The binder covers a mixed surface on a Vibrio chalcone isomerase domain-containing protein. Strands and the loop between them display aromatic and aliphatic side chains, a neighboring helix carries glutamines, acidic groups and hydrophobic residues, and nearby loops add charges of both signs.

Target sequence: MKKYAGILMFGILMAANAQSSTPSSQDNQDWDGWKTVGKSSLSWLFFDIYKSELKTPDGIYKESGDVSPHPMALLINYLRDIPKQQLLDVTQEQWEHLGYSKEQRDDWIATLSGIYPDINKGERLVYVSDGENGQFIFYDSQNKANHLGDITSEQLNDAFLSIWFSPDTEYPKHRQQLIGQQTLGKRR

The binder is a nanobody of 119 residues, with three binding loops, CDR1, CDR2 and CDR3.

Starting sequence: QVQLVESGGGVVQPGRSLRLSCAASGFDFSDYPVGWYRQAPGKQRELVAYILDRKDETRYADSVKGRFTISRDNSKNTMYLQMNSLKPEDTAVYYCARGSLLRPRGIKWGQGTQVTVSS

In silico complex, binder last:
Amino acid sequence: MKKYAGILMFGILMAANAQSSTPSSQDNQDWDGWKTVGKSSLSWLFFDIYKSELKTPDGIYKESGDVSPHPMALLINYLRDIPKQQLLDVTQEQWEHLGYSKEQRDDWIATLSGIYPDINKGERLVYVSDGENGQFIFYDSQNKANHLGDITSEQLNDAFLSIWFSPDTEYPKHRQQLIGQQTLGKRR
Amino acid sequence: QVQLVESGGGVVQPGRSLRLSCAASGFDFSDYPVGWYRQAPGKQRELVAYILDRKDETRYADSVKGRFTISRDNSKNTMYLQMNSLKPEDTAVYYCARGSLLRPRGIKWGQGTQVTVSS
């Protein structure tokens, strides 16, 4: 018997099993049961525009240089009416800020123009990503889910999420709140 | 593509009135908040007034409240600033601005029009 080899093997296996007890879903089929990582809000001057929430299967966002390193769901609860064209315009502007080329932005906007909805106050837009592909789910004023479309381009999945989660985002405080972090040593 | 063209600036005596206009093009004017900012010599640009997509959603800087009135005519893609009881401290370059509800830092600016209030 090599007691050290057996103990190390069990110890490694037990540690790996303990780490894997936190689910890492590959399917993204049950995001509603995922755990909250963080919440934030957007205001324009004195007007509240929306509230945002990031969920992941284990409630952690792993910073790694990849904006979508694991499954994640971004929930946006709108507090005002937002026309579809404003969603498209802002997406284009944020990608320009992040340095995406005009060719990329135009191509991706064409895709999103078939997906984005007009939004009424109180409705929700949810983007669910498995880390490579994603889907948009829309909840109307009666909380009825509507599948709006799939994103099957990993480049577009990352580009959309980079608006919120890139280190170069225009709104770094909003990002910190969504990923469950605070600078300055205090949350909130 | 977004264009904002101010007009109506000039030199006036204290106590007089001016009306600024901002002609907008290159976007769906009625869908966006619009406003006026000003920059006096040696000062930072400051908000004067803005109006959201509804006429009853207005805000004014305290220094102009009761004297200035912002309005919009969506059928003409035009915003106005009526400036009454002008004071020397209102002297500034006035900028038309298009806001963005989803992008607070994403203001589009006009070229500005000079307003000078002096005796």

All structures and outcomes here come from a computational model, so they are plausible predictions that no measurement has confirmed. Numbering runs sequentially along each chain and follows no antibody scheme. Residues belong to the binder unless identified as the target's. Each design is built on, and compared with, the reference, meaning the best design so far.

## Design 1: position 100

What happens when S100→N puts an amide in place of a small hydroxyl in CDR3?

Prediction: The substitution is expected to enhance affinity greatly, and this design becomes the reference. Serine makes a hydrogen bond to target W44 through its own backbone. Asparagine rests against target Q86 and bonds to that residue's backbone. L101 also gains a backbone hydrogen bond to target Q86, and Y32 settles against target D89. The amide seems to fasten the loop to the helix.

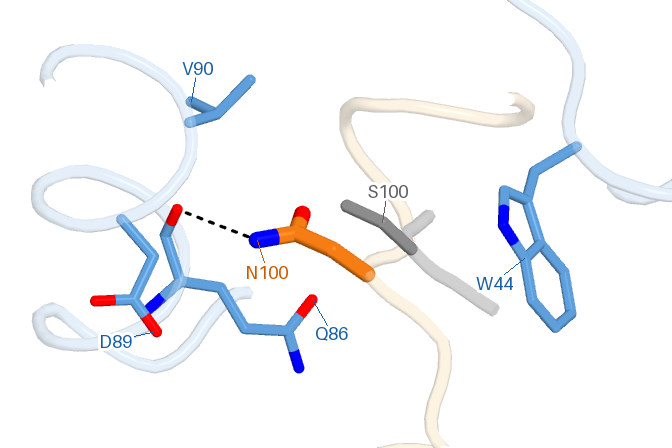
S100→N, with the old side chain in gray, the new one in orange and target W44, Q86, D89 and V90 in blue. Here and below, any dashes link polar atoms that lie close in one sampled model; the text follows the consensus of the predictions, so the two can differ.

## Design 2: position 104

How does the loop respond to P104→G?

Prediction: This design is predicted to bind worse, so proline stays. Its ring lies against target L42, W44 and Y171, whereas glycine only grazes the last two. L101 also loses contact with target W44. New contacts elsewhere, including a salt bridge from R105 to target E170, apparently cannot repay the lost packing and added flexibility.

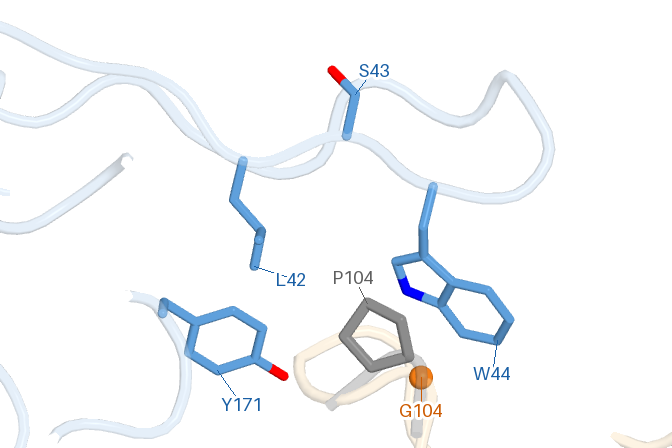
P104→G beside target L42, S43, W44 and Y171.

## Design 3: lysine at 100

What does N100→K do beside a helix bearing acidic groups?

Prediction: Predicted affinity falls sharply, and the reference is unchanged. Lysine reaches target E93 and forms a salt bridge, but gives up asparagine's hydrogen bond and packing at target Q86. Y32 also stops resting on target D89. The ion pair is probably a poor exchange for a close polar fit.

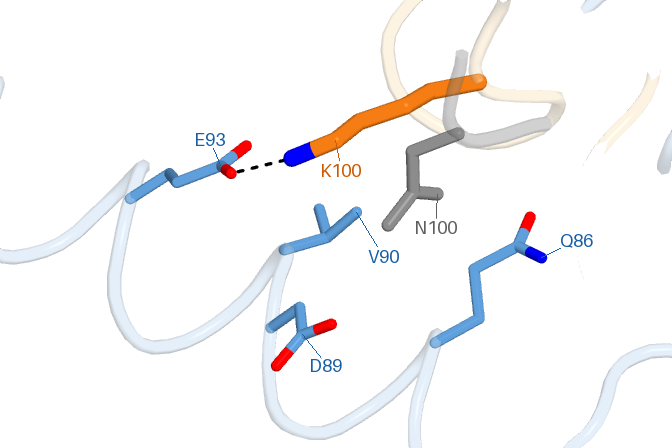
N100→K with target Q86, D89, V90 and E93.

## Design 4: CDR2

What follows from L52→I/D56→G/R59→E?

Prediction: The predicted effect is positive, and all three substitutions enter the reference. Isoleucine keeps leucine's contact with target F47 and adds target W44. Position 59 lies against target F47 with either charge, while position 56 has no stable contact before or after. K55 gains a salt bridge to target D81 as R54 leaves that residue. Packing or charge pairing could be responsible, but this comparison isolates no single substitution.

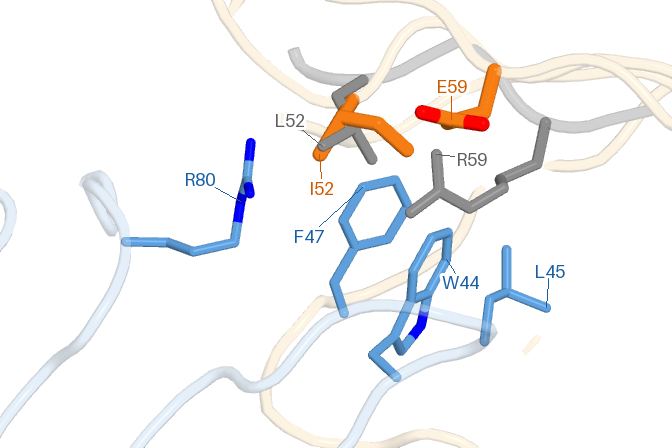
L52→I/R59→E near target W44, L45, F47 and R80.

## Design 5: glycine and tyrosines

How does N100→G/L101→Y/K108→Y compare?

Prediction: It is far inferior by the score and is set aside. Tyrosine at 101 retains leucine's contacts, but glycine loses the hold on target Q86, and Y108 merely brushes target E93, where lysine makes a salt bridge. Both losses are plausible causes, although a cost from the bulkier Y101 cannot be excluded.

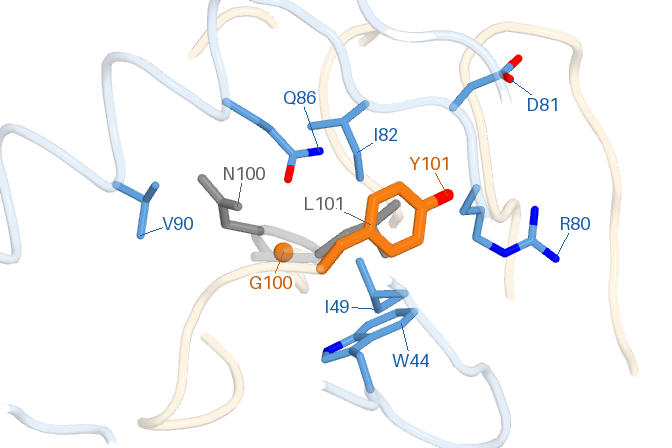
N100→G/L101→Y among target W44, I49, I82 and Q86.

## Design 6: position 59

Does restoring arginine with E59→R matter?

Prediction: Predicted affinity is about the same, and the reference keeps glutamate. Arginine gives up the contact with target F47 and sits near the like charge of target R80, and a few contacts elsewhere disappear. These changes do not explain the even result, which suggests that the gain in design 4 comes from position 52, position 56 or both.

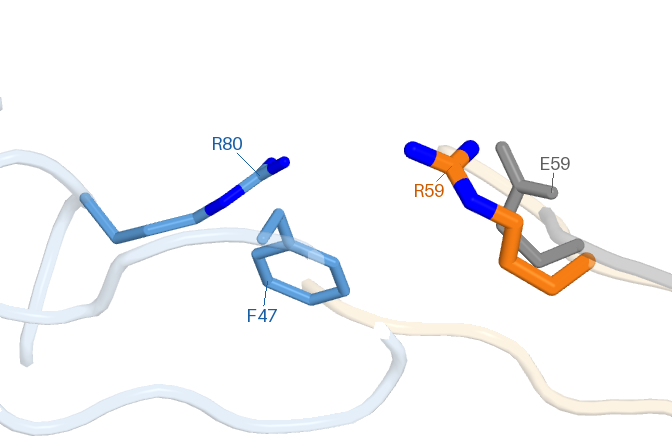
E59→R next to target F47 and R80.

## Design 7: position 102

What comes of exchanging a branched chain for a flexible one in L102→M?

Prediction: The predicted effect is neutral, so leucine remains. Both side chains nestle among target Y50, I82, L87 and V90, and methionine also reaches target Y78. This hydrophobic pocket appears to accept either shape, with no evident reward for the extra reach.

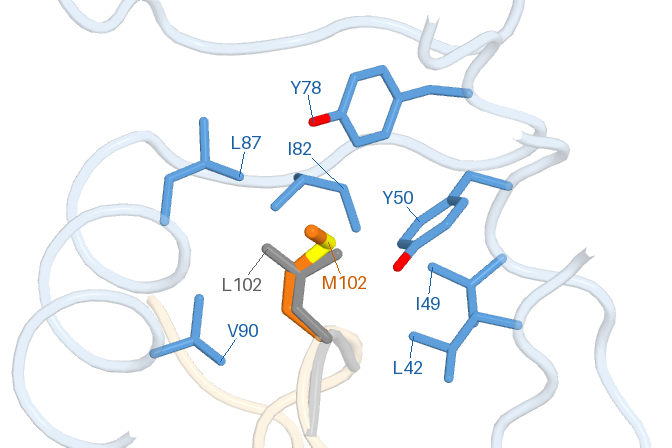
L102→M among target Y50, Y78, I82, L87 and V90.

## Design 8: CDR3 charge

What happens when N100→E/L101→D/R103→Q makes CDR3 more negative?

Prediction: The design is predicted to bind much worse and is dropped. The model cannot place it reliably, so only the old contacts offer clues. In the reference, N100 bonds to target Q86, L101 lies against target W44, I49 and I82, and R103 pairs with target E93 and E170. Putting charge into a hydrophobic site while removing salt bridges is probably costly, though each substitution's share is unknown.

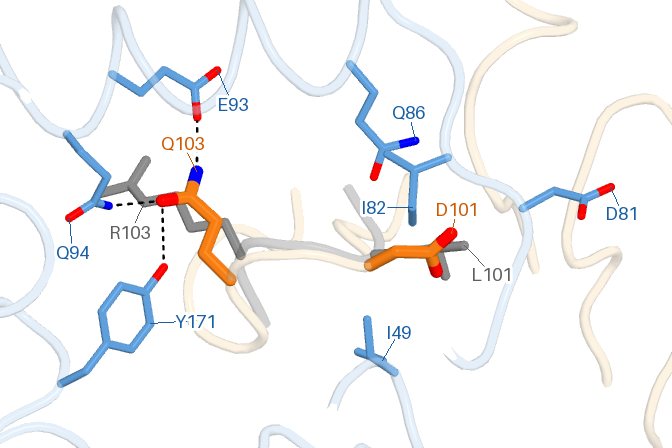
L101→D/R103→Q with target I49, I82, Q86, E93 and Y171.

## Design 9: CDR2 and CDR3

Where does I52→L/G99→S/L101→W stand?

Prediction: Predicted affinity falls steeply, and the reference holds. Serine meets target W44 more fully than glycine does, and tryptophan adds target F47 to leucine's contacts. However, position 52 leaves both of those aromatic residues, and CDR1 loses contacts with target P83 and Q85. Added bulk in CDR3 may be displacing the other loops.

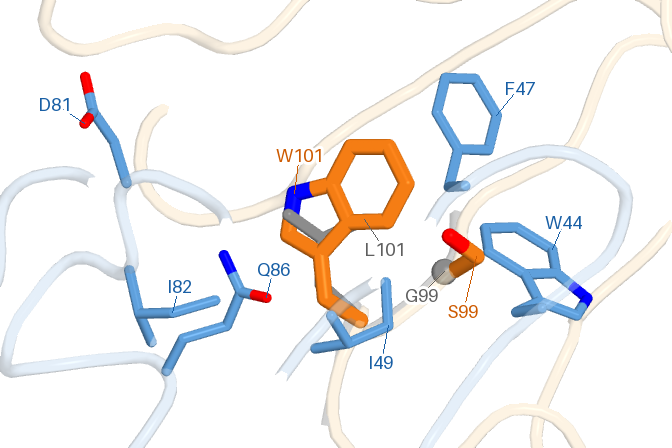
G99→S/L101→W near target W44, F47, I49 and I82.

## Design 10: tryptophan at 101

And what does L101→W do alone?

Prediction: It is expected to reduce affinity greatly, so leucine is retained. Tryptophan keeps leucine's contacts and again reaches target F47, but N100 loses its grip on target Q86, and E57 loses its salt bridge to target R80. The double ring seems to fit only at its neighbors' expense, which could also account for design 9.

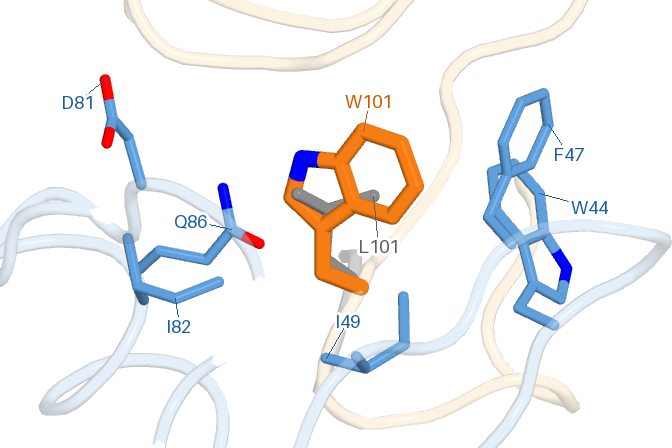
L101→W with target W44, F47, I49, I82 and Q86.

## Design 11: phenylalanine at 101

How does a single ring fare, in L101→F?

Prediction: This design is roughly level by the score, and the reference stands. Like leucine, phenylalanine contacts target W44, I49 and I82 and bonds through its backbone to target Q86. It also touches target R80. The difficulty with tryptophan is therefore more likely size or shape than aromatic character.

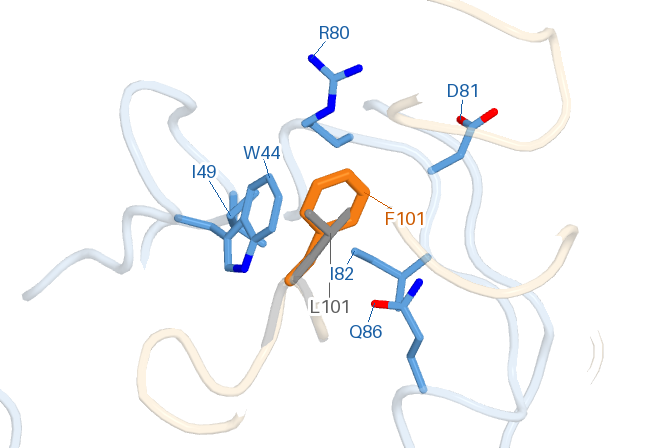
L101→F beside target W44, I49, R80, I82 and Q86.

## Design 12: position 105

What is the effect of removing a positive charge with R105→N?

Prediction: The design is predicted to bind about as well, and arginine stays. Its hydrogen bond to the backbone of target E170 gives way to glancing contact with target E170 and Y171. That bond seems to contribute little, perhaps because water can replace it.

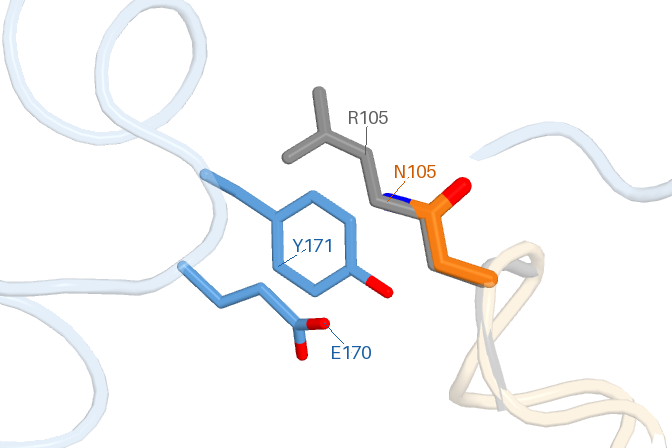
R105→N alongside target E170 and Y171.

## Design 13: serine at 100

With CDR2 now altered, what does N100→S do?

Prediction: The predicted effect is negative, and asparagine is kept. Serine preserves the backbone hydrogen bond to target W44 but loses the contacts with target Q86, and L101 loses its own bond there too. This mirrors design 1 and supports the idea that asparagine helps position its neighbor.

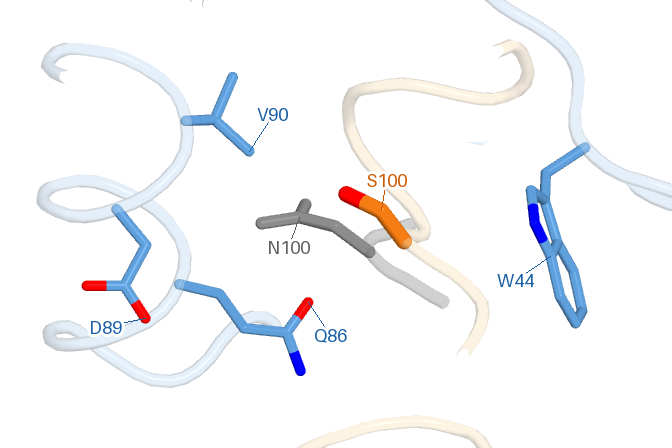
N100→S with target W44, Q86, D89 and V90.

## Design 14: CDR1 and CDR3

What about the combination S30→E/N100→S/R105→G?

Prediction: By the score it is greatly inferior, and nothing carries forward. Neither residue at 30 has a lasting target contact. Serine again lets go of target Q86, glycine loses the bond to target E170, and K108 loses its salt bridge to target E93. The drop exceeds that for serine alone, suggesting a further cost from E30, G105 or both.

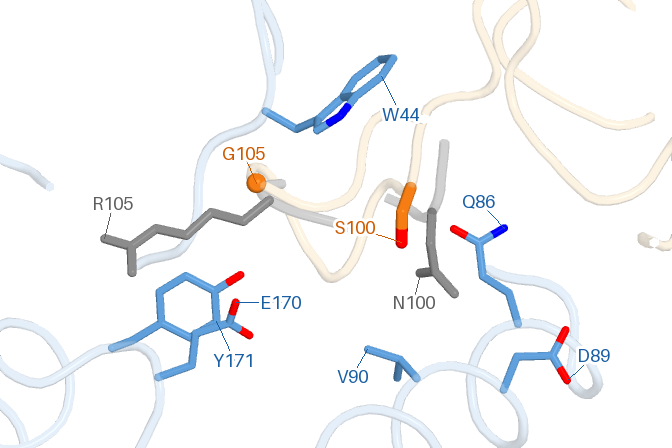
N100→S/R105→G near target W44, Q86, E170 and Y171.

## Design 15: position 32

What happens when Y32→F removes a hydroxyl from CDR1?

Prediction: Predicted affinity rises, making this design the reference. The ring still lies against target Q85, Q86 and D89. Tyrosine's hydrogen bond to target D89 disappears, and N100 gains one to the same residue. Removing the hydroxyl may give the carboxylate a better-placed partner at no cost in packing.

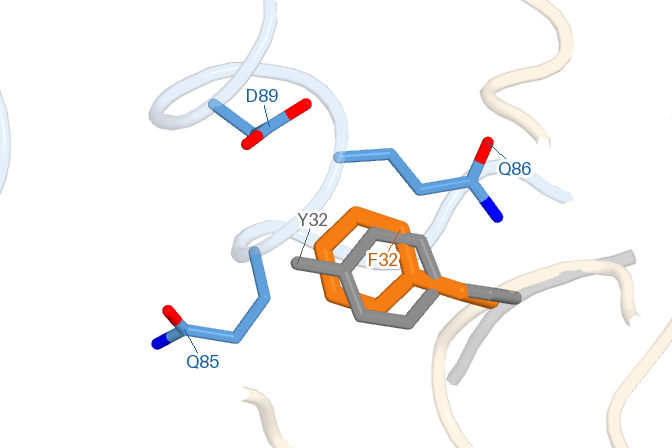
Y32→F against target Q85, Q86 and D89.

## Design 16: positions 55, 101 and 102

How does the interface take K55→Y/L101→I/L102→H?

Prediction: Together these are expected to reduce affinity severely, and none is adopted. The modelled placement is too uncertain to describe new contacts. The substitutions remove the lysine paired with target D81, change the branching at 101 and put polar histidine where leucine fills a hydrophobic pocket. The last is a reasonable suspect, but it is not tested alone.

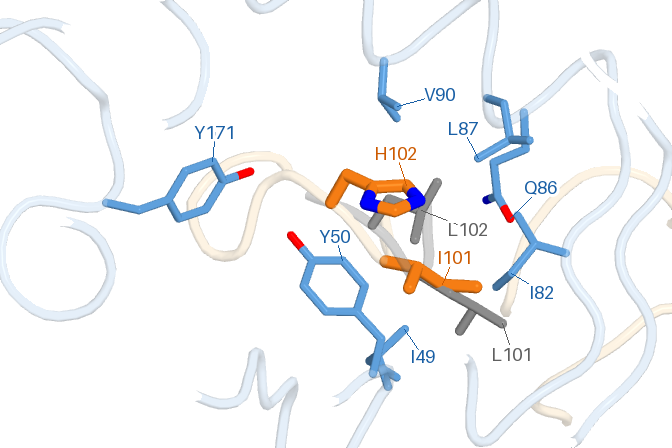
L101→I/L102→H with target I49, Y50, I82, L87 and V90.

## Design 17: positions 28, 100 and 108

What results from redistributing acidic groups with D28→L/N100→D/K108→E?

Prediction: The predicted effect is strongly negative, leaving the reference as it is. D100 lacks asparagine's hydrogen bonds and sits close to the like charge of target D89. Position 108 loses its salt bridge to target E93, and position 28 its contact with target Q85. D31 and F32 lose packing on the helix too. Repulsion from this acidic helix is a likely contributor, though the substitutions cannot be separated.

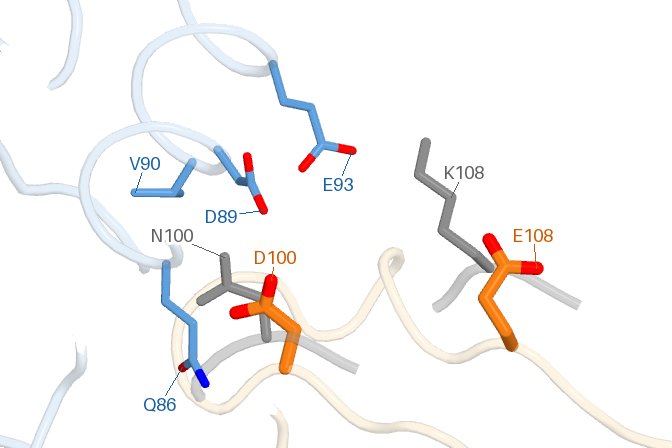
N100→D/K108→E beside target Q86, D89, V90 and E93.

## What the predictions favor

The best design overall is design 15, which carries Y32→F/L52→I/D56→G/R59→E/S100→N. It is predicted to bind far better than the starting nanobody, and its interface is modelled with confidence.

Final sequence: QVQLVESGGGVVQPGRSLRLSCAASGFDFSDFPVGWYRQAPGKQRELVAYIIDRKGETEYADSVKGRFTISRDNSKNTMYLQMNSLKPEDTAVYYCARGNLLRPRGIKWGQGTQVTVSS

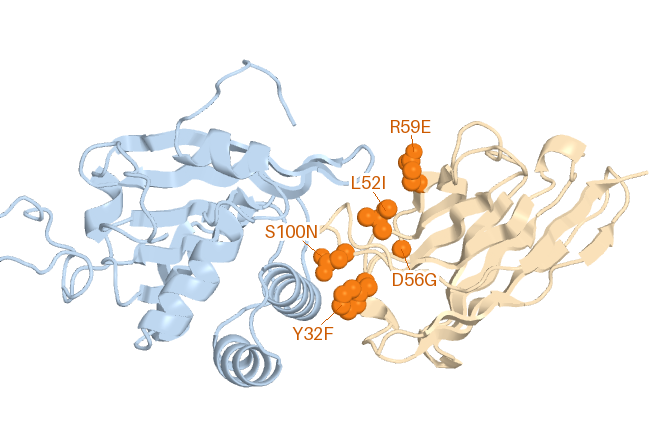
The whole final complex, with the target in pale blue, the binder in pale orange and the side chains that differ from the start as orange spheres.

The predictions favor a hydrophobic CDR3 core held by a precise polar contact. Asparagine is the preferred residue among those tried at 100, where it bonds to target Q86 and D89. Leucine or phenylalanine suits 101, leucine or methionine suits 102, and proline at 104 covers target L42, W44 and Y171. In CDR1, phenylalanine is preferred to tyrosine at 32.

Around this core, the favored design matches charges: R98, R103 and K108 face target D89, E93 and E170, while D53 and E57 pair with target R80 and K55 with target D81. I52 and G56 are supported only jointly, and positions 59 and 105 tolerate the single substitutions tried.

The predictions argue against serine or lysine at 100, tryptophan at 101 and glycine at 104. With less certainty about individual residues, they also disfavor combinations that make CDR3 more acidic or put polar side chains into the hydrophobic sites at 101 and 102.